How does an antibody grip a patch made mostly of loops, where aromatic rings lie among small polar side chains and an arginine? The rings offer nonpolar surface to cover, while polar groups need new partners if they are shut away from water. This is the problem posed by our target, TPD1 protein homolog 1-like from Pentapetalae.

Target sequence, possibly a single domain: MNRIGGECSKDDVAIYQGPTEPLPDGVPTYTVQILNVCASDCSISDIHVSCGWFSSARLVNPSVFRRIYYDDCLVNDGNALGPGDGISFQYANSFPYPLSVSAVSC

Starting antibody Fv: VH: QVQLKESGPGLVAPSQSLSITCTVSGFELSLYEVHWVRQPPGKGLEWLGMMFLDGSAVYNSALKSRLSISKDNSKSQVFLKMNSLQTDDTAMYYCASSDVRTPPALFYWGQGTSVTVSS VL: DIVMTQSPSSLAMSVGQKVTMNCKSSQSLLYDYNGKNALAWYQQKPGQSPKLLIYFASNRHSGVPDRFIGSGSGTDFTLTISSVEAEDLADYFCQQGYDPPLTFGGGTKVEIK

Numbering runs sequentially along each chain, not by an antibody scheme. Every structure and binding outcome here is computed, not measured. Each mutant is built on and compared with the best design so far, called the template.

## Mutant 1

Heavy-chain Val100 packs against target Ser55 and makes a backbone hydrogen bond to target Asn93. Light-chain Tyr31 grazes target Trp53, Asp99 hydrogen-bonds to target Tyr70, and Pro100 rests on both rings. What follows from heavy-chain Val100Ser with light-chain Tyr31Phe, Asp99Tyr and Pro100Trp?

Prediction: Predicted affinity falls sharply, and no reliable pose emerges. Two large new rings may crowd the target's aromatics, but no single mutation can be blamed.

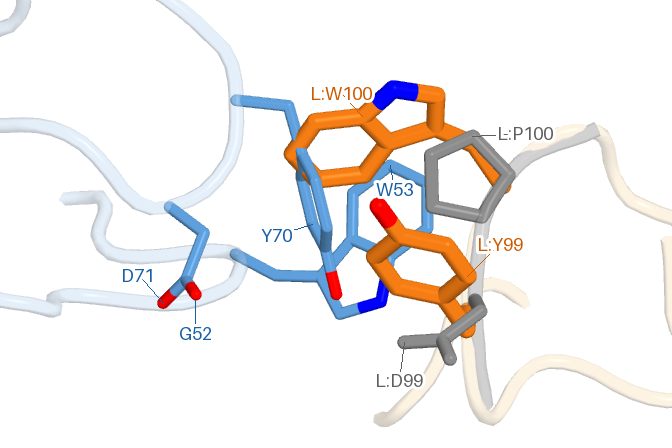
Light-chain Pro100Trp and Asp99Tyr overlaid on the template's pose near target Trp53 and Tyr70, with old side chains gray, new ones orange and target residues blue. The close-ups each come from a single predicted structure, whose polar contacts are dashed; the description keeps to bonds found in a majority of the models.

## Mutant 2

Heavy-chain Leu31 brushes target Ala57, and Glu33 hydrogen-bonds to target Ser55. Light-chain Phe56 lies against target Phe95, and Asp99 bonds to target Tyr70. What do heavy-chain Leu31Ile and Glu33Asp do alongside light-chain Phe56Arg and Asp99Glu?

Prediction: Predicted binding is reduced. Both hydrogen bonds give way to simple contact, and the new isoleucine and arginine find no steady partner. Those bonds probably depend on each acid's length.

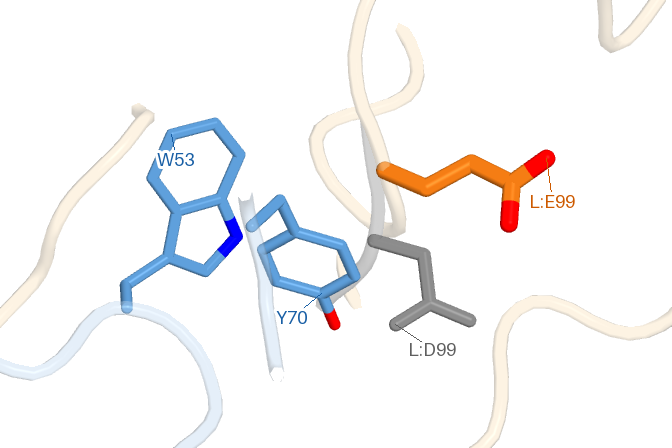
Light-chain Asp99Glu beside target Trp53 and Tyr70.

## Mutant 3

Heavy-chain Phe52 touches target Trp53 and Arg67, Val100 meets target Ser55 and Asn93, Pro104 rests on target Trp53, and Thr102 has no steady contact. How do Phe52Leu, Val100Pro, Thr102Ile and Pro104Ser fare together?

Prediction: The modelled interaction gets much weaker, leaving the pose uncertain. Adding one proline and removing another may reshape CDR-H3, the third heavy-chain binding loop.

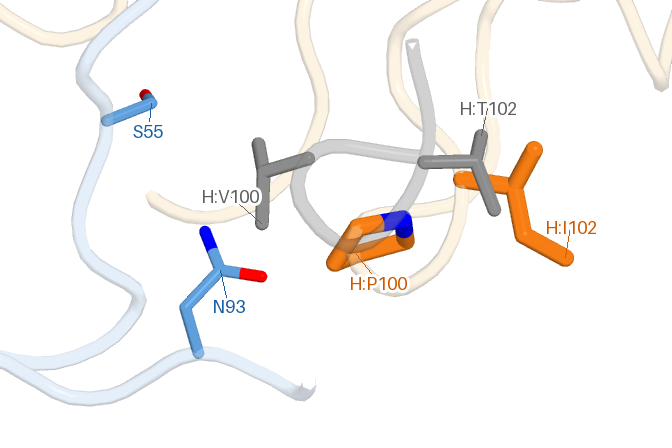
Heavy-chain Val100Pro and Thr102Ile overlaid on the template's pose near target Ser55 and Asn93.

## Mutant 4

Heavy-chain Leu53 lightly touches target Ser55, Ser56 and Ala57. What does Leu53Phe do?

Prediction: Predicted binding is far weaker. The ring only grazes target Arg67, although light-chain Asn34 gains contact with target Phe95. Phenylalanine may be too bulky for the leucine's place beside the loop.

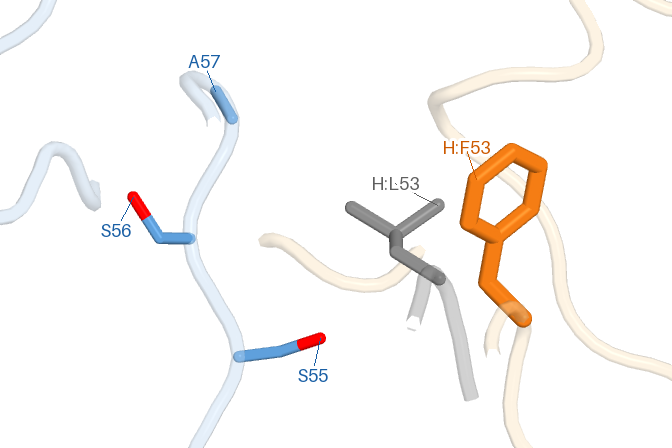
Heavy-chain Leu53Phe with target Ser55, Ser56 and Ala57.

## Mutant 5

Light-chain Tyr31 just reaches target Trp53. What happens when Tyr31Phe alone removes its hydroxyl?

Prediction: Predicted affinity rises, and this becomes the template. The ring still only grazes target Trp53. Light-chain Asn34 gains packing on target Phe95, while heavy-chain Arg101 loses its packing on target Ser94. These contacts do not clearly explain the gain.

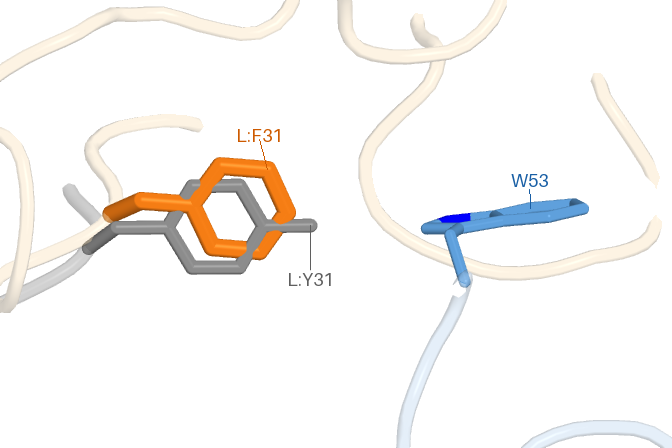
Light-chain Tyr31Phe beside target Trp53.

## Mutant 6

Light-chain Lys36 makes glancing contact with target Phe95. Does Lys36Tyr change anything?

Prediction: Predicted binding is essentially unchanged, so the template keeps lysine. Tyrosine does pack against target Phe95, but that extra contact apparently adds little.

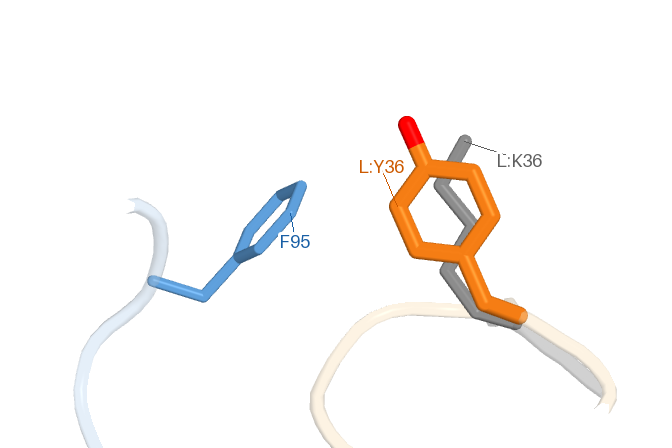
Light-chain Lys36Tyr beside target Phe95.

## Mutant 7

Heavy-chain Leu53 skims target Ser55 and Ser56. Light-chain Lys36 grazes target Phe95, Tyr98 makes backbone hydrogen bonds to target Trp53 and Tyr70, and Asp99 bonds to target Tyr70. What comes of heavy-chain Leu53Lys with light-chain Lys36Thr, Tyr98Val and Asp99Gly?

Prediction: Predicted binding is greatly reduced. Both bonds to target Tyr70 vanish, and heavy-chain Glu33 leaves target Ser55 for a salt bridge with target Arg67. The new lysine also lies near that arginine, so repulsion may compound the lost bonds.

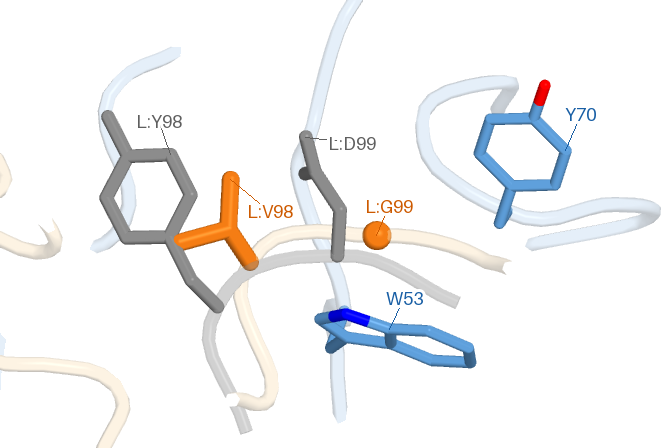
Light-chain Tyr98Val and Asp99Gly with target Trp53 and Tyr70.

## Mutant 8

Light-chain Leu102 sits against target Trp53. How does Leu102Phe compare?

Prediction: Predicted affinity drops steeply. The pose shifts, the new ring has no steady partner, and backbone hydrogen bonds to target Trp53 and Asn93 are lost. The space probably fits leucine but not a larger, rigid ring.

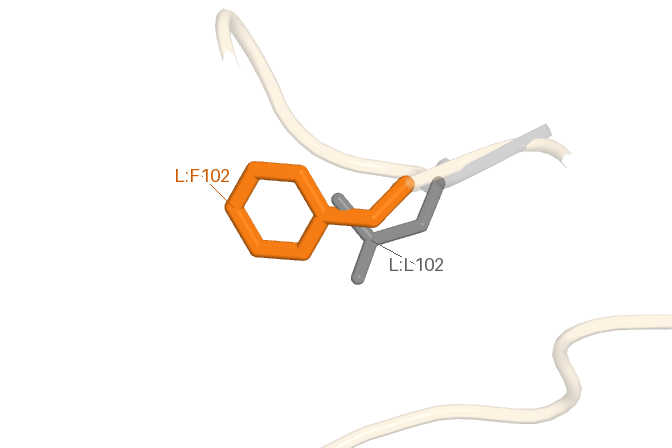
Light-chain Leu102Phe, with the template overlaid on the mutant's pose.

## Mutant 9

Heavy-chain Ser56 packs against target Arg67. What does the added methyl group of Ser56Thr do?

Prediction: The modelled interaction gets stronger, and the mutation joins the template. Threonine keeps the same partner, perhaps fitting more snugly along the arginine while retaining a hydroxyl.

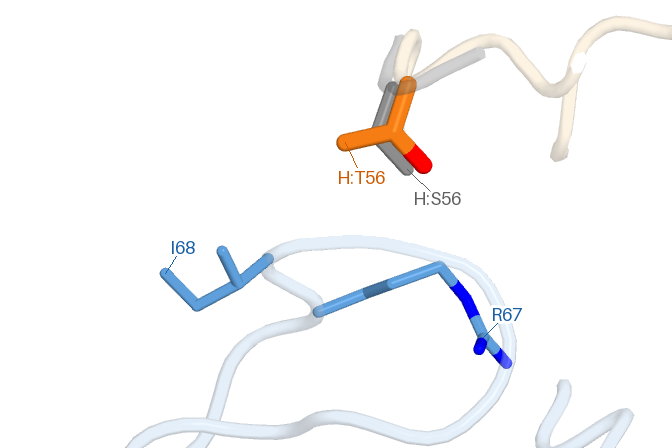
Heavy-chain Ser56Thr with target Arg67 and Ile68.

## Mutant 10

Heavy-chain Arg101 brushes target Asn93 and Ser94. What is the effect of Arg101Phe?

Prediction: Predicted binding is much weaker. The ring packs against target Val27 and Asn93, but the pose moves, breaking the heavy-chain contacts of Glu33 with target Ser55, Thr56 with target Arg67 and Val58 with target Tyr70. In this template, seating the ring seems to cost more than it returns.

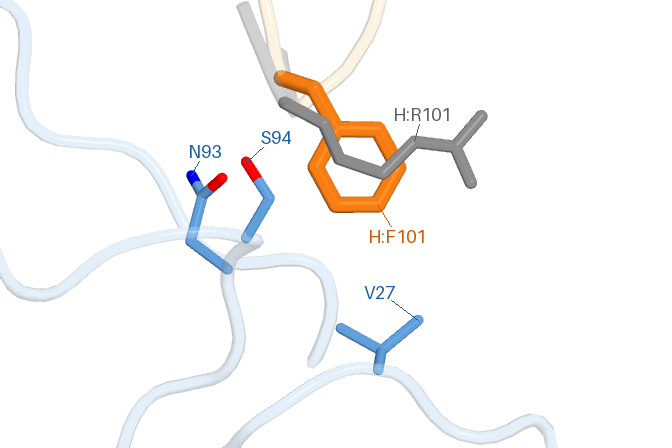
Heavy-chain Arg101Phe with target Val27, Asn93 and Ser94.

## Mutant 11

Heavy-chain Arg101 skims target Asn93 and Ser94, and Pro104 rests on target Trp53. Light-chain Phe31 and Lys36 graze target Trp53 and Phe95, respectively. What if heavy-chain Arg101Phe and Pro104Thr accompany light-chain Phe31Arg and Lys36Tyr?

Prediction: Predicted binding is improved, and all four enter the template. Heavy-chain Phe101 covers target Val27, Ala57 and Asn93, and Thr104 packs against target Trp53. Light-chain Arg31 only grazes that tryptophan, and Tyr36 has no steady contact. Replacing the proline may let CDR-H3 seat the ring, though no mutant isolates this effect.

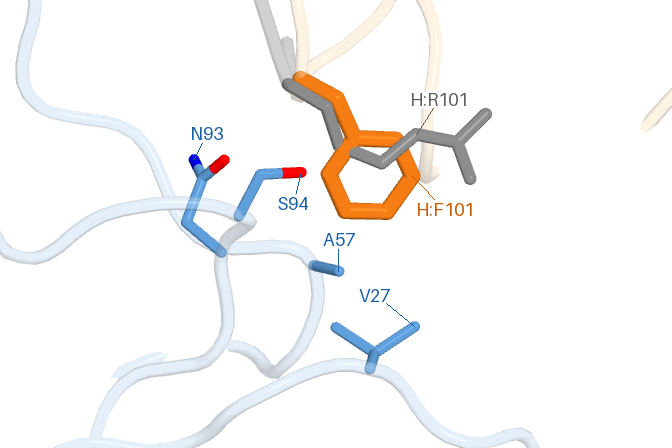
Heavy-chain Arg101Phe with target Val27, Ala57, Asn93 and Ser94.

## Mutant 12

Heavy-chain Thr104 lies against target Trp53. What happens when Thr104Ser removes a methyl group?

Prediction: There is a large fall in predicted affinity. Serine still packs there, and the tryptophan even gains partners, so contacts do not explain the loss. Threonine, like proline before it, may restrain the loop better than serine.

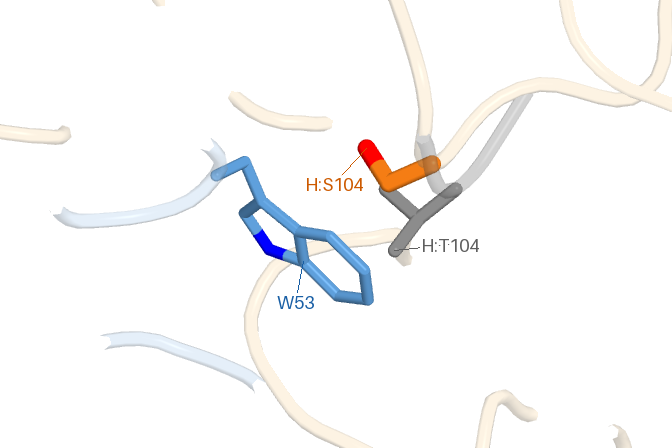
Heavy-chain Thr104Ser near target Trp53, with the template overlaid on the mutant's pose.

## Mutant 13

Heavy-chain Leu53 grazes target Ser55 and Ser56, Asp54 brushes target Arg67, Thr56 packs against that arginine, and Thr104 meets target Trp53. Where do Leu53Phe, Asp54Trp, Thr56Val and Thr104Pro lead?

Prediction: The modelled interaction becomes far weaker. Heavy-chain Phe53 reaches target Arg67, Trp54 meets target Pro62 and Arg66, and Val56 moves to target Tyr69. Established contacts with target Ser55 and Tyr70 are lost, suggesting that the bulkier loop pulls the antibody out of register.

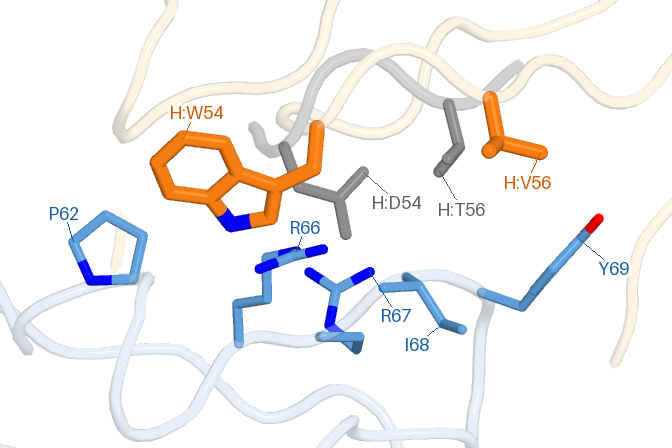
Heavy-chain Asp54Trp and Thr56Val near target Pro62, Arg66, Arg67 and Tyr69, with the template overlaid on the mutant's pose.

## Mutant 14

Heavy-chain Glu33 bonds to target Ser55, Asp54 grazes target Arg67, and Thr104 touches target Trp53. Heavy-chain Val100 covers target Ser55 through Ala57, with a backbone bond to target Asn93. How do Glu33Ala, Asp54Ser, Val100Pro and Thr104Ser fare?

Prediction: Predicted binding is sharply reduced, with no dependable pose. Alanine cannot make glutamate's hydrogen bond and proline lacks a backbone NH, so both may contribute, though Thr104Ser is already costly alone.

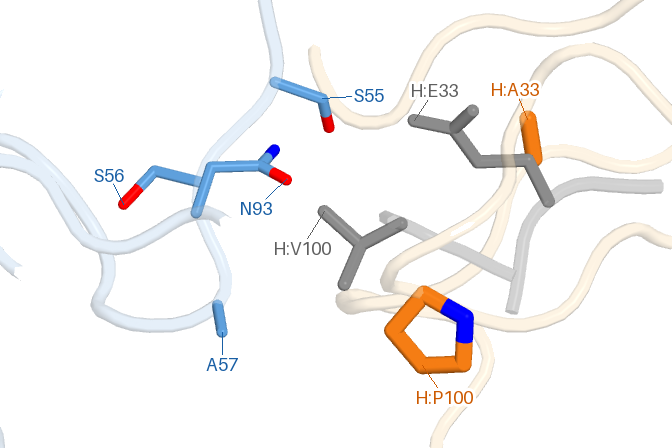
Heavy-chain Val100Pro and Glu33Ala overlaid on the template's pose near target Ser55, Ser56, Ala57 and Asn93.

## Mutant 15

Heavy-chain Phe101 lies across target Val27, Ala57 and Asn93. What does Phe101Tyr do?

Prediction: Predicted affinity holds about level, and phenylalanine stays. Tyrosine touches the same residues, suggesting that the ring does the work and the hydroxyl is merely tolerated.

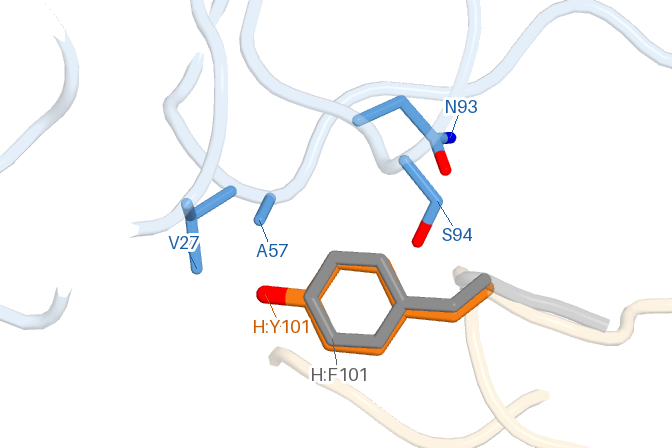
Heavy-chain Phe101Tyr with target Val27, Ala57, Asn93 and Ser94.

## Mutant 16

Light-chain Pro100 nestles against target Trp53 and Tyr70. What follows from Pro100Thr?

Prediction: The modelled interaction weakens greatly. Threonine keeps only the tryptophan contact, the pose shifts, and heavy-chain Glu33 trades target Ser55 for target Arg67. Proline's rigid ring probably shapes this loop to meet both aromatics.

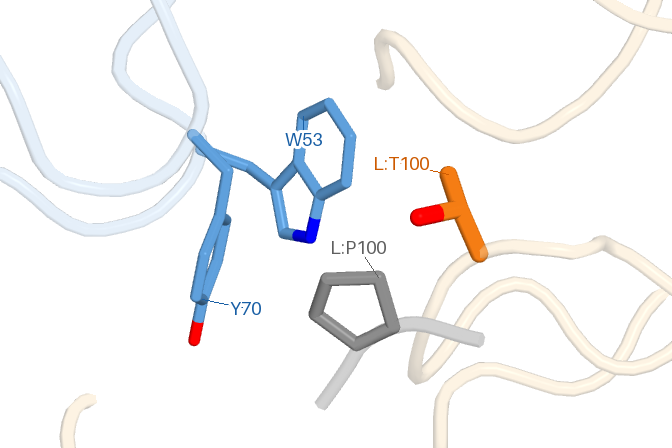
Light-chain Pro100Thr with target Trp53 and Tyr70.

## Mutant 17

Heavy-chain Phe101 covers target Val27, Ala57 and Asn93. Light-chain Tyr33 touches target Pro98, Asn34 meets target Phe95, and Tyr98 makes a backbone bond to target Trp53. What results from heavy-chain Phe101Asn with light-chain Tyr33Ile, Asn34Leu and Tyr98Phe?

Prediction: Predicted binding is far weaker, and the antibody cannot be placed with confidence. Losing two packing rings is a plausible cause, but the four effects cannot be separated.

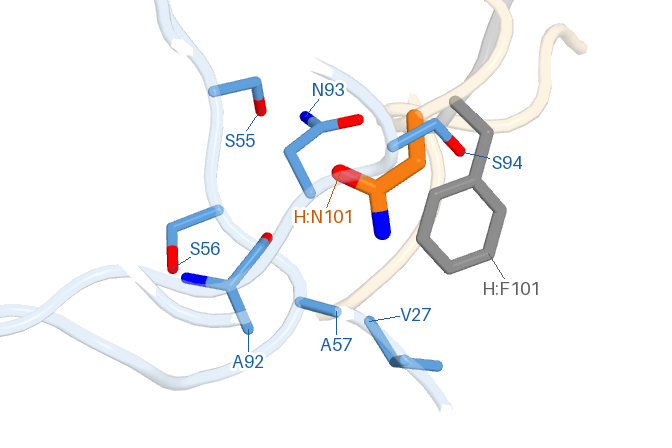
Heavy-chain Phe101Asn overlaid on the template's pose near target Val27, Ala57 and Asn93.

## What the target asks for

The best design overall is mutant 11: VH: QVQLKESGPGLVAPSQSLSITCTVSGFELSLYEVHWVRQPPGKGLEWLGMMFLDGTAVYNSALKSRLSISKDNSKSQVFLKMNSLQTDDTAMYYCASSDVFTPTALFYWGQGTSVTVSS VL: DIVMTQSPSSLAMSVGQKVTMNCKSSQSLLRDYNGYNALAWYQQKPGQSPKLLIYFASNRHSGVPDRFIGSGSGTDFTLTISSVEAEDLADYFCQQGYDPPLTFGGGTKVEIK

It carries heavy-chain Ser56Thr, Arg101Phe and Pro104Thr, with light-chain Tyr31Arg (by way of phenylalanine) and Lys36Tyr. Its predicted binding is far stronger than the starting antibody's, and its interface is modelled with confidence.

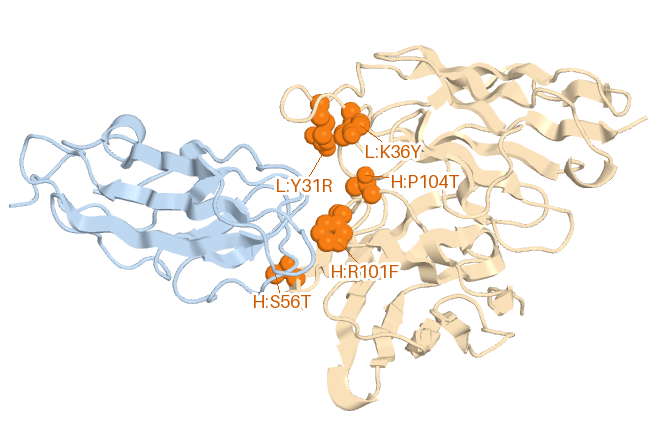
The whole final complex, with the target pale blue, the binder pale orange and side chains that differ from the start as orange spheres.

The predictions favor a close-fitting, largely nonpolar cradle for target Trp53: heavy-chain Met50, Phe52 and Thr104 with light-chain Pro100 and Leu102, plus a backbone hydrogen bond from light-chain Tyr98. Target Tyr70 takes compact packing from light-chain Pro100 and heavy-chain Val58, and a hydrogen bond with light-chain Asp99.

Among the other heavy-chain positions, they favor glutamate at 33 for target Ser55, threonine at 56 against target Arg67, and valine at 100 with its backbone bond to target Asn93. Phenylalanine or tyrosine at heavy-chain 101 suits target Val27, Ala57 and Asn93, given the accompanying mutations. Light-chain Tyr33 and Asn34 cover target Pro98 and Phe95.

They disfavor phenylalanine at heavy-chain 53 or light-chain 102, serine at heavy-chain 104 and threonine at light-chain 100. They also argue against buying new contacts at the expense of the pose: whenever heavy-chain Glu33 leaves target Ser55 for a salt bridge with target Arg67, predicted binding is much weaker.